Engineer: The target is a cold-shock protein from Pseudomonas: MAKITVNTSGNGTVISAYTSGAGGPYPTYSITVKPDDNSGDLSVSTPGDPRLKVGDKVSFTISDGAAGRLLGNVTKI

The starting nanobody, numbered sequentially along its chain, is: QVQLVESGGGSVQAGGSLRLSCAASGYTSSIAAMAWFRQAPGKGDERVAVIRLNSGVTNYADSVKGRFTISQDNAKNTVYLQMNSLKPEDTALYYCASEISYGGVRTPANWGQGTQVTVSS

The two are predicted to dock like this:
């Protein structure tokens, strides 16, 4: 079974933050981060408000797998 | 803090089944909802299923309705995604994420590291 492991961490800037289904029972919060090392923008979604806005500086982790890179543990710094 | 760990991904032929697990640890009583998302190249980020843990109420993406089932085992603090009748278009990196809250300012975003599902035709 293929398993993705967390391979890197980094810092970056939130460049997109939006909510789907706002006001409903199942909102989805989506963010996109531009890493400081210019390695490529990364996105992730959550059912809980991450309290992030465009321009926020963040730390994060990246999980690598066959289908690409997954952003995680996004924390405002 | 809440930690989320996914497992159960792998490779399967079209028509097959897999069961994903999202195990939560830490302050799990603060978790209000758990959701499964998937990412594939060129398809963006899609919410596959969500469950409200107190009520057990669920919601599914139209693309998986009737094939996938989200469920919870409160004794193990684990949420499952049963994936039946798998299609090549279900190939993606699946991850779970939670809605949490607890007093004061804290980092509410809780994501697992993902688990890969590959469906061959």
């Amino acid at each position: 079974m293929a398993k993705i492991t967390v391979n890197t961490s980094g810092n970056g800037t939130v460049i997109s933050a939006y909510t789907s289904g706002a006001g409903g029972p199942y909102p989805t919060y989506s963010i996109t981060v531009k890493p400081d090392d210019n390695s490529g923008d990364l996105s992730v979604s959550t059912p809980g408000d991450p309290r992030l806005k465009v321009g926020d500086k963040v730390s994060f982790t990246i999980s690598d797998g066959a289908a690409g890179r997954l952003l995680g543990n996004v924390t405002k710094i | 803090q809440v930690q989320l760990v996914e497992s159960g991904g792998g490779s399967v032929q079209a028509g097959g089944s897999l069961r994903l697990s999202c195990a939560a640890s830490g302050y799990t009583s603060s978790i209000a909802a758990m959701a499964w998302f998937r990412q594939a190249p060129g398809k963006g980020d899609e919410r596959v299923a969500v469950i409200r843990l107190n009520s057990g109420v669920t919601n599914y993406a139209d693309s998986v309705k009737g094939r996938f089932t989200i469920s919870q085992d409160n004794a193990k603090n684990t949420v499952y995604l049963q994936m039946n009748s798998l299609k090549p278009e279900d190939t993606a990196l699946y991850y779970c994420a939670s809605e949490i809250s607890y007093g004061g300012v804290r980092t509410p975003a809780n994501w697992g590291q993902g688990t890969q599902v590959t469906v061959s035709s």

Analyst: All structures and binding effects here come from computational prediction, not laboratory measurement.

Engineer: The first design mutates R to L at position 52 in CDR2 and G to P at position 104 in CDR3. What happens?

Analyst: R52 grazes the target's P25 and Y26, and G104 its R51. Predicted affinity decreases sharply, so the start remains the reference. No reliable complex emerges; losing a polar side chain or stiffening CDR3 could be responsible.

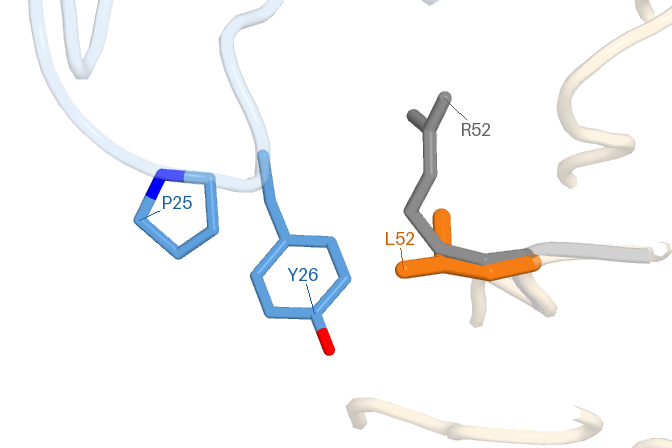
R to L at position 52, overlaid on the reference near P25 and Y26, with the old side chain gray, the new one orange and target residues blue. Here and below, any dashes link polar atoms that lie close in one sampled model; the discussion ignores those that don't recur across predictions.

Engineer: What about S to T at position 98 and E to Q at position 99, in CDR3?

Analyst: The S98 backbone hydrogen-bonds to the target's T46, and E99 rests against its P47 and G48. The pair is predicted to be strongly deleterious. The binding geometry becomes uncertain, and the contacts don't explain why such conservative mutations cost so much.

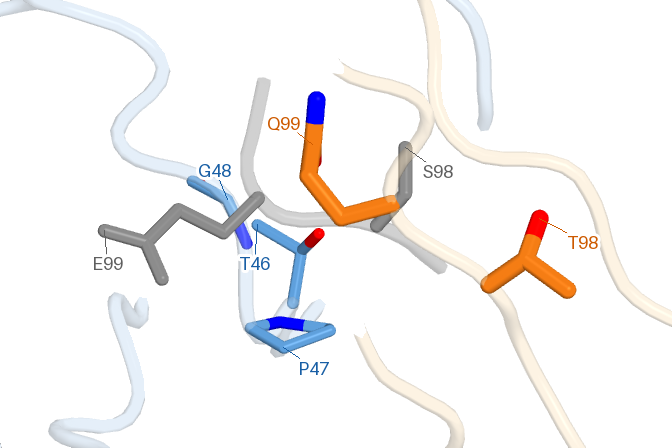
S to T at position 98 and E to Q at position 99, with target T46, P47 and G48.

Engineer: And V to I at position 50 in CDR2, with P to E at position 108?

Analyst: V50 lies against the target's Y26, and P108 against its P50 and R51. Predicted affinity increases, making this the reference. I50 keeps the Y26 contact, while E108 only skims target G48, D49 and R51. The binder's T107 gains a backbone hydrogen bond to R51 and its A109 reaches G48, though its W111 loses contact with T46 and a bond to the S45 backbone. Isoleucine may fit the ring better, or removing proline may let CDR3 settle.

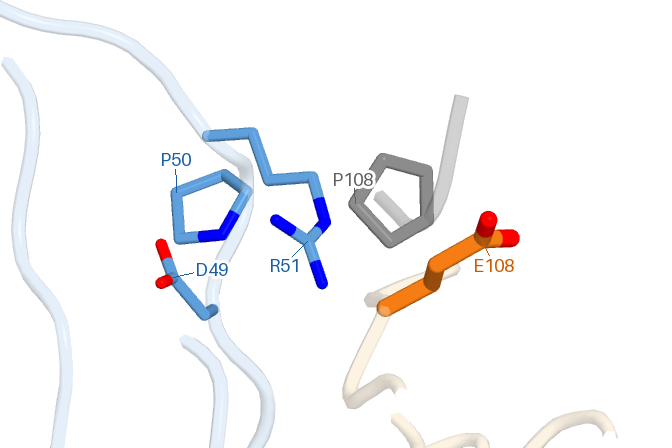
P to E at position 108, with target D49, P50 and R51.

Engineer: Next is A to P at position 33 in CDR1 and N to P at position 110.

Analyst: A33 lightly touches the target's P47, and N110 its T46. Predicted affinity decreases steeply, with no dependable placement of the binder. Proline restricts the backbone and removes its amide hydrogen, which either loop may tolerate poorly.

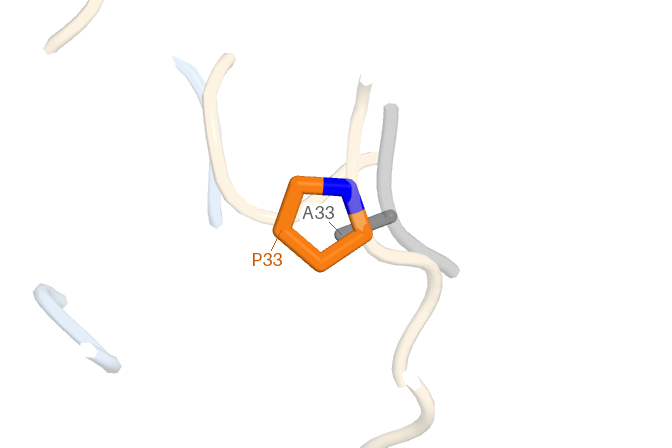
A to P at position 33, overlaid on the reference, with no target residue close enough to show.

Engineer: How do I to D at position 50 and A to H at position 109 fare?

Analyst: I50 contacts the target's Y26, and A109 nestles among its T46, G48 and P50. Together they are predicted to be highly deleterious. The complex is unresolved, but aspartate plausibly suits an aromatic face poorly, and histidine may crowd alanine's niche.

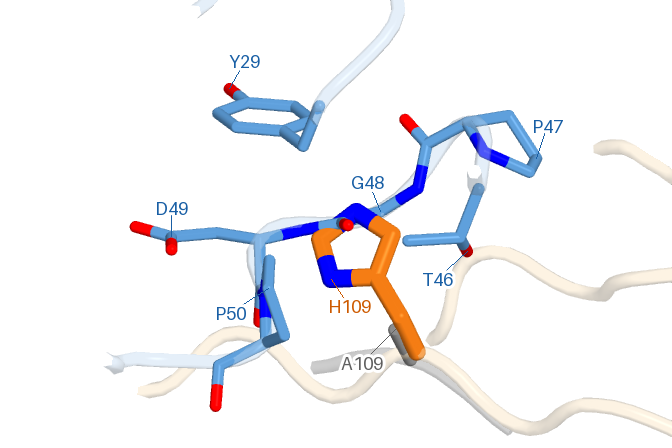
A to H at position 109, overlaid on the reference near target T46, G48 and P50.

Engineer: Take V to W at position 57 in CDR2 and A to Y at position 97 in CDR3.

Analyst: V57 brushes the target's Y26, while A97 sits against its T46. There is a large decrease in predicted affinity and no trustworthy arrangement to inspect. Either aromatic ring could be too bulky.

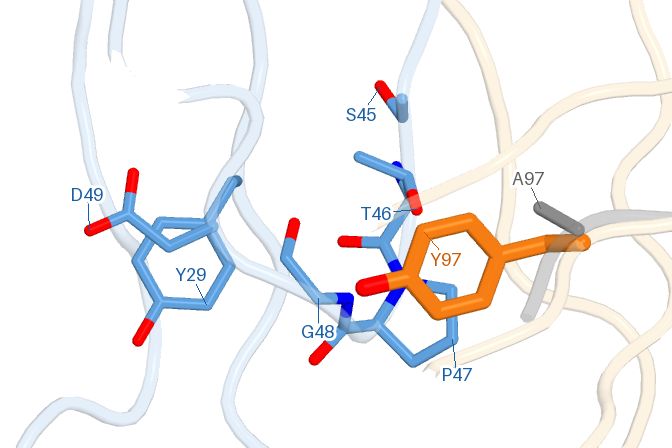
A to Y at position 97, overlaid on the reference near target S45, T46 and P47.

Engineer: What of A to S at position 35 in CDR1 and V to S at position 57?

Analyst: A35 leans on the target's P47, and V57 is at the edge of its Y26. Predicted affinity decreases greatly, and the docking is uncertain. Hydroxyl groups may be poor partners for those rings.

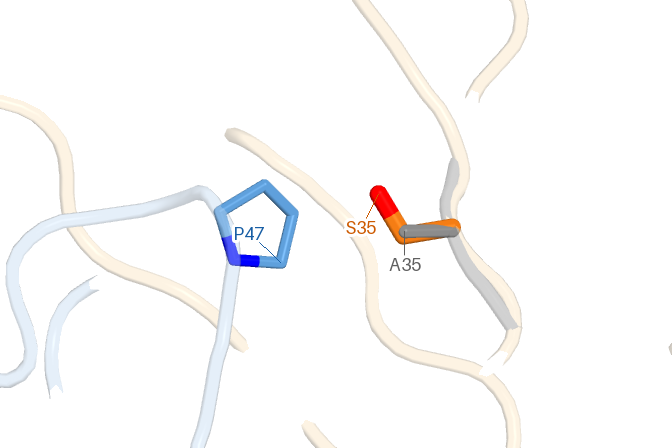
A to S at position 35, overlaid on the reference beside target P47.

Engineer: Now A to H at position 97, plus R to D at position 106 in CDR3?

Analyst: A97 meets the target's T46, and R106 lies near its similarly positive R51. The combination is predicted to be severely deleterious, without a credible complex. Aspartate should relieve that repulsion, so crowding by histidine is a suspect, though nothing isolates it.

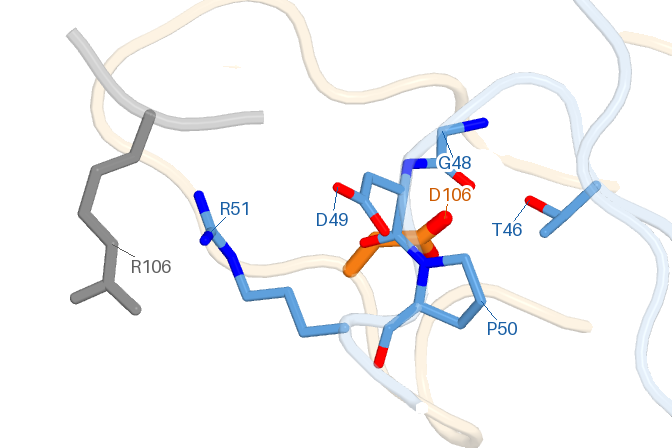
R to D at position 106, overlaid on the reference near target D49, P50 and R51.

Engineer: Suppose we mutate A to W at position 35 and E to T at position 108.

Analyst: A35 touches the target's P47; E108 has only glancing contact with its G48, D49 and R51. Predicted affinity decreases by a wide margin. The binder finds no convincing position, perhaps because tryptophan cannot fit where a methyl group did.

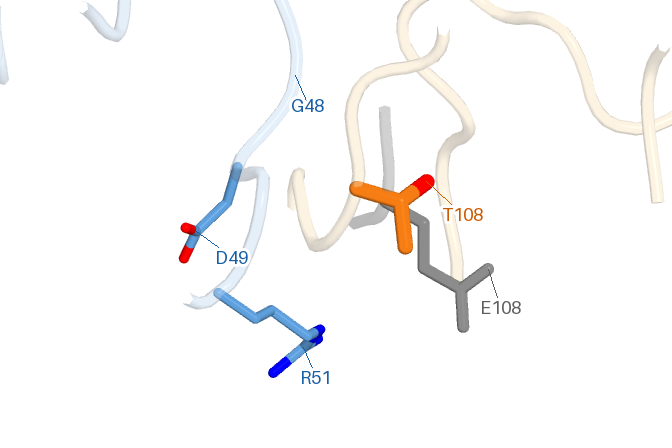
E to T at position 108, overlaid on the reference near target G48, D49 and R51.

Engineer: How about A to E at position 97 and A to L at position 109?

Analyst: Both alanines contact the target's T46, and A109 also its G48 and P50. This design is predicted to be strongly deleterious, with its geometry in doubt. Every replacement tried at either position is larger, suggesting limited room, although each comes with another mutation.

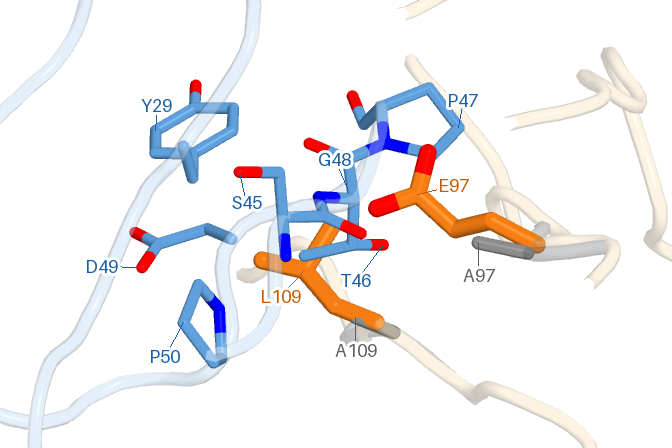
A to E at position 97 and A to L at position 109, overlaid on the reference near target T46, G48 and P50.

Engineer: And I to V at position 50, with R to Y at position 106?

Analyst: I50 rests on the target's Y26, and R106 is close to its R51. Predicted affinity decreases heavily, leaving no reliable structure. Valine is accommodated in the starting design, which casts some suspicion on tyrosine, but the contacts offer no explanation.

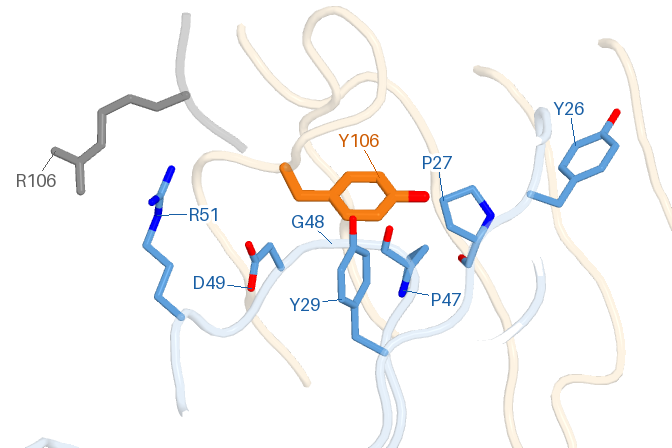
R to Y at position 106, overlaid on the reference near target P47, D49 and R51.

Engineer: What follows from A to R at position 35 and N to Y at position 110?

Analyst: A35 adjoins the target's P47, and N110 just reaches its T46. A large decrease in predicted affinity follows, with no well-defined complex. Serine, tryptophan and arginine at 35 all appear in weaker designs, consistent with a preference for something small and nonpolar.

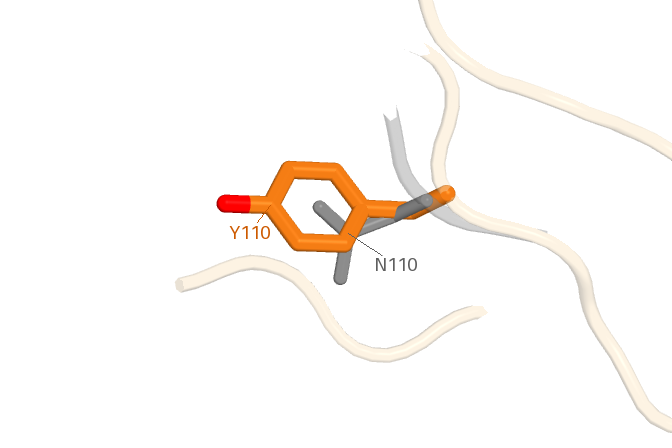
N to Y at position 110, overlaid on the reference, with no target residue near enough to show.

Engineer: Consider A to T at position 33 and R to K at position 52.

Analyst: A33 grazes the target's P47, and R52 now lies against its Y26. The pair is predicted to be beneficial and becomes the reference. T33 makes fuller contact with P47, while K52 keeps Y26 and hydrogen-bonds to the target's P25 backbone. Threonine may fill a small gap, and lysine's amine suits a backbone carbonyl; either could supply the gain.

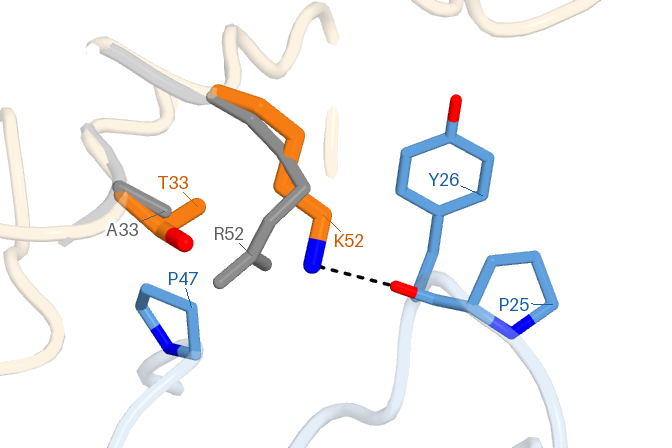
A to T at position 33 and R to K at position 52, with target P25, Y26 and P47.

Engineer: What about R to N at position 106 and E to K at position 108?

Analyst: In this reference R106 has no consistent target contact, and E108 skims the target's G48, D49 and R51. Predicted affinity decreases. N106 brushes R51, while K108 meets D49 but brings a positive charge near R51. That repulsion may outweigh the added contact.

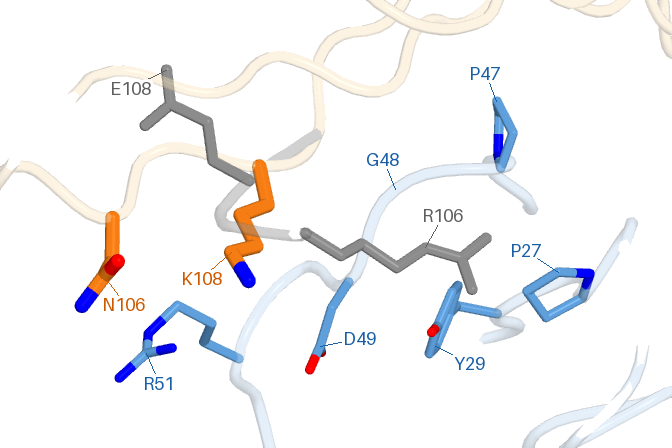
R to N at position 106 and E to K at position 108, with target G48, D49 and R51.

Engineer: Then E to M at position 99 and T to I at position 107?

Analyst: E99 lies against the target's P47 and G48, and the T107 backbone bonds to its R51. These mutations are predicted to be deleterious. Both new residues preserve those interactions, and the binder's W111 even gains contact and a hydrogen bond with target G72, so the contacts leave the loss unexplained.

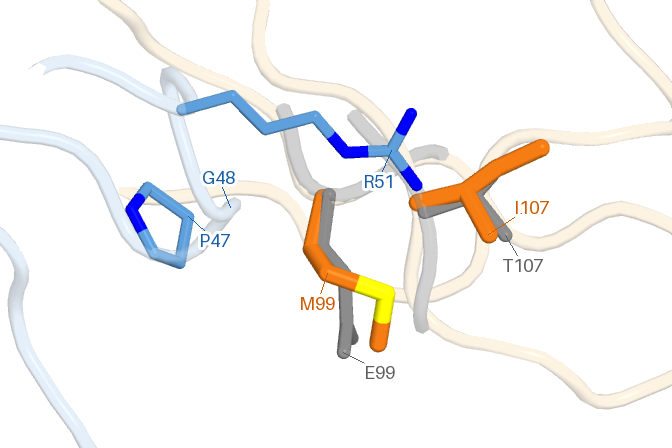
E to M at position 99 and T to I at position 107, with target P47, G48 and R51.

Engineer: How does N to G at position 59 in CDR2 do with T to E at position 107?

Analyst: N59 contacts the target's Y26, and T107 has its backbone bond to R51. Predicted affinity decreases sharply. G59 loses Y26, and E107 merely grazes target D49 and R51. The binder shifts, its T33 leaving P47, its Q39 leaving L70 and its D45 losing a bond to S43. Weakening the hold on Y26 or R51 may unsettle the wider interface.

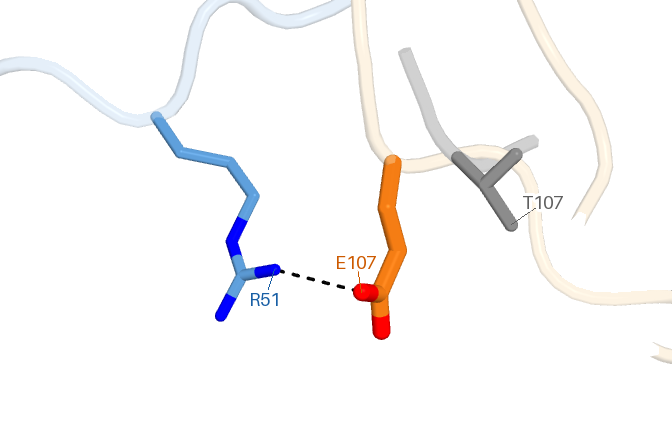
T to E at position 107, with target R51.

Engineer: And T to Y at position 33, with R to L at position 106?

Analyst: T33 sits against the target's P47, while R106 has no stable partner. Predicted affinity decreases, so the reference stands. L106 rests on target R51. Y33 trades P47 for contact with Y26 and a bond to the P25 backbone, both of which the binder's K52 loses. Tyrosine seems to displace lysine rather than add to its grip.

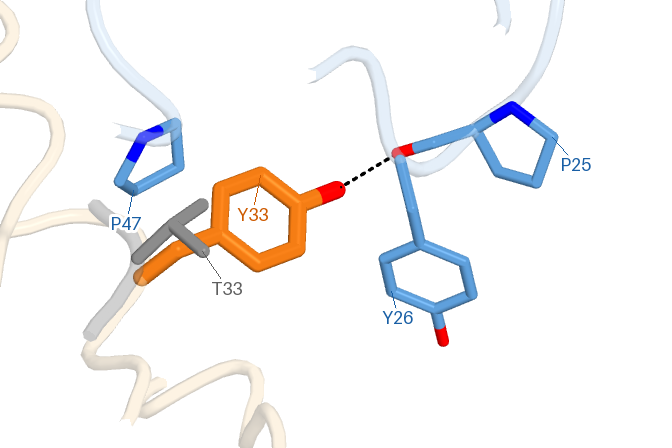
T to Y at position 33, with target P25, Y26 and P47.

Engineer: Which design is best overall, and what does this target want?

Analyst: The best carries T33, I50, K52 and E108, with a confidently modelled interface and a large increase in predicted affinity over the start: QVQLVESGGGSVQAGGSLRLSCAASGYTSSIATMAWFRQAPGKGDERVAIIKLNSGVTNYADSVKGRFTISQDNAKNTVYLQMNSLKPEDTALYYCASEISYGGVRTEANWGQGTQVTVSS

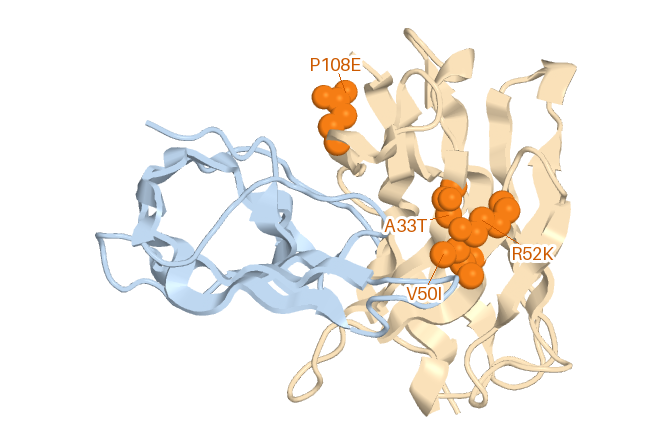
The final complex, with the target pale blue, the binder pale orange and side chains differing from the start as orange spheres.

Analyst: The predictions favor a close fit around the target's T46 to P50, using compact binder residues T33, A35, A97 and A109 alongside E99. At the target's P25 and Y26, they favor nonpolar I50, the amine of K52 and contact from N59. The backbones of binder residues 98 and 107 bond to target T46 and R51.

The unmutated framework carries much of the interface. Its aromatic F37, Y95 and W111 cover the target's V44 to P47, L70 and V74, while polar Q39, D45, R47 and Q116 hydrogen-bond around target S43, S45, Y26, T28 and A67.

Because the mutations come in pairs, individual preferences remain inferences. The predictions argue against bulk at binder positions 35, 97 and 109, added loop prolines, positive charge at 108 near the target's R51, and a large residue at 33 competing with K52.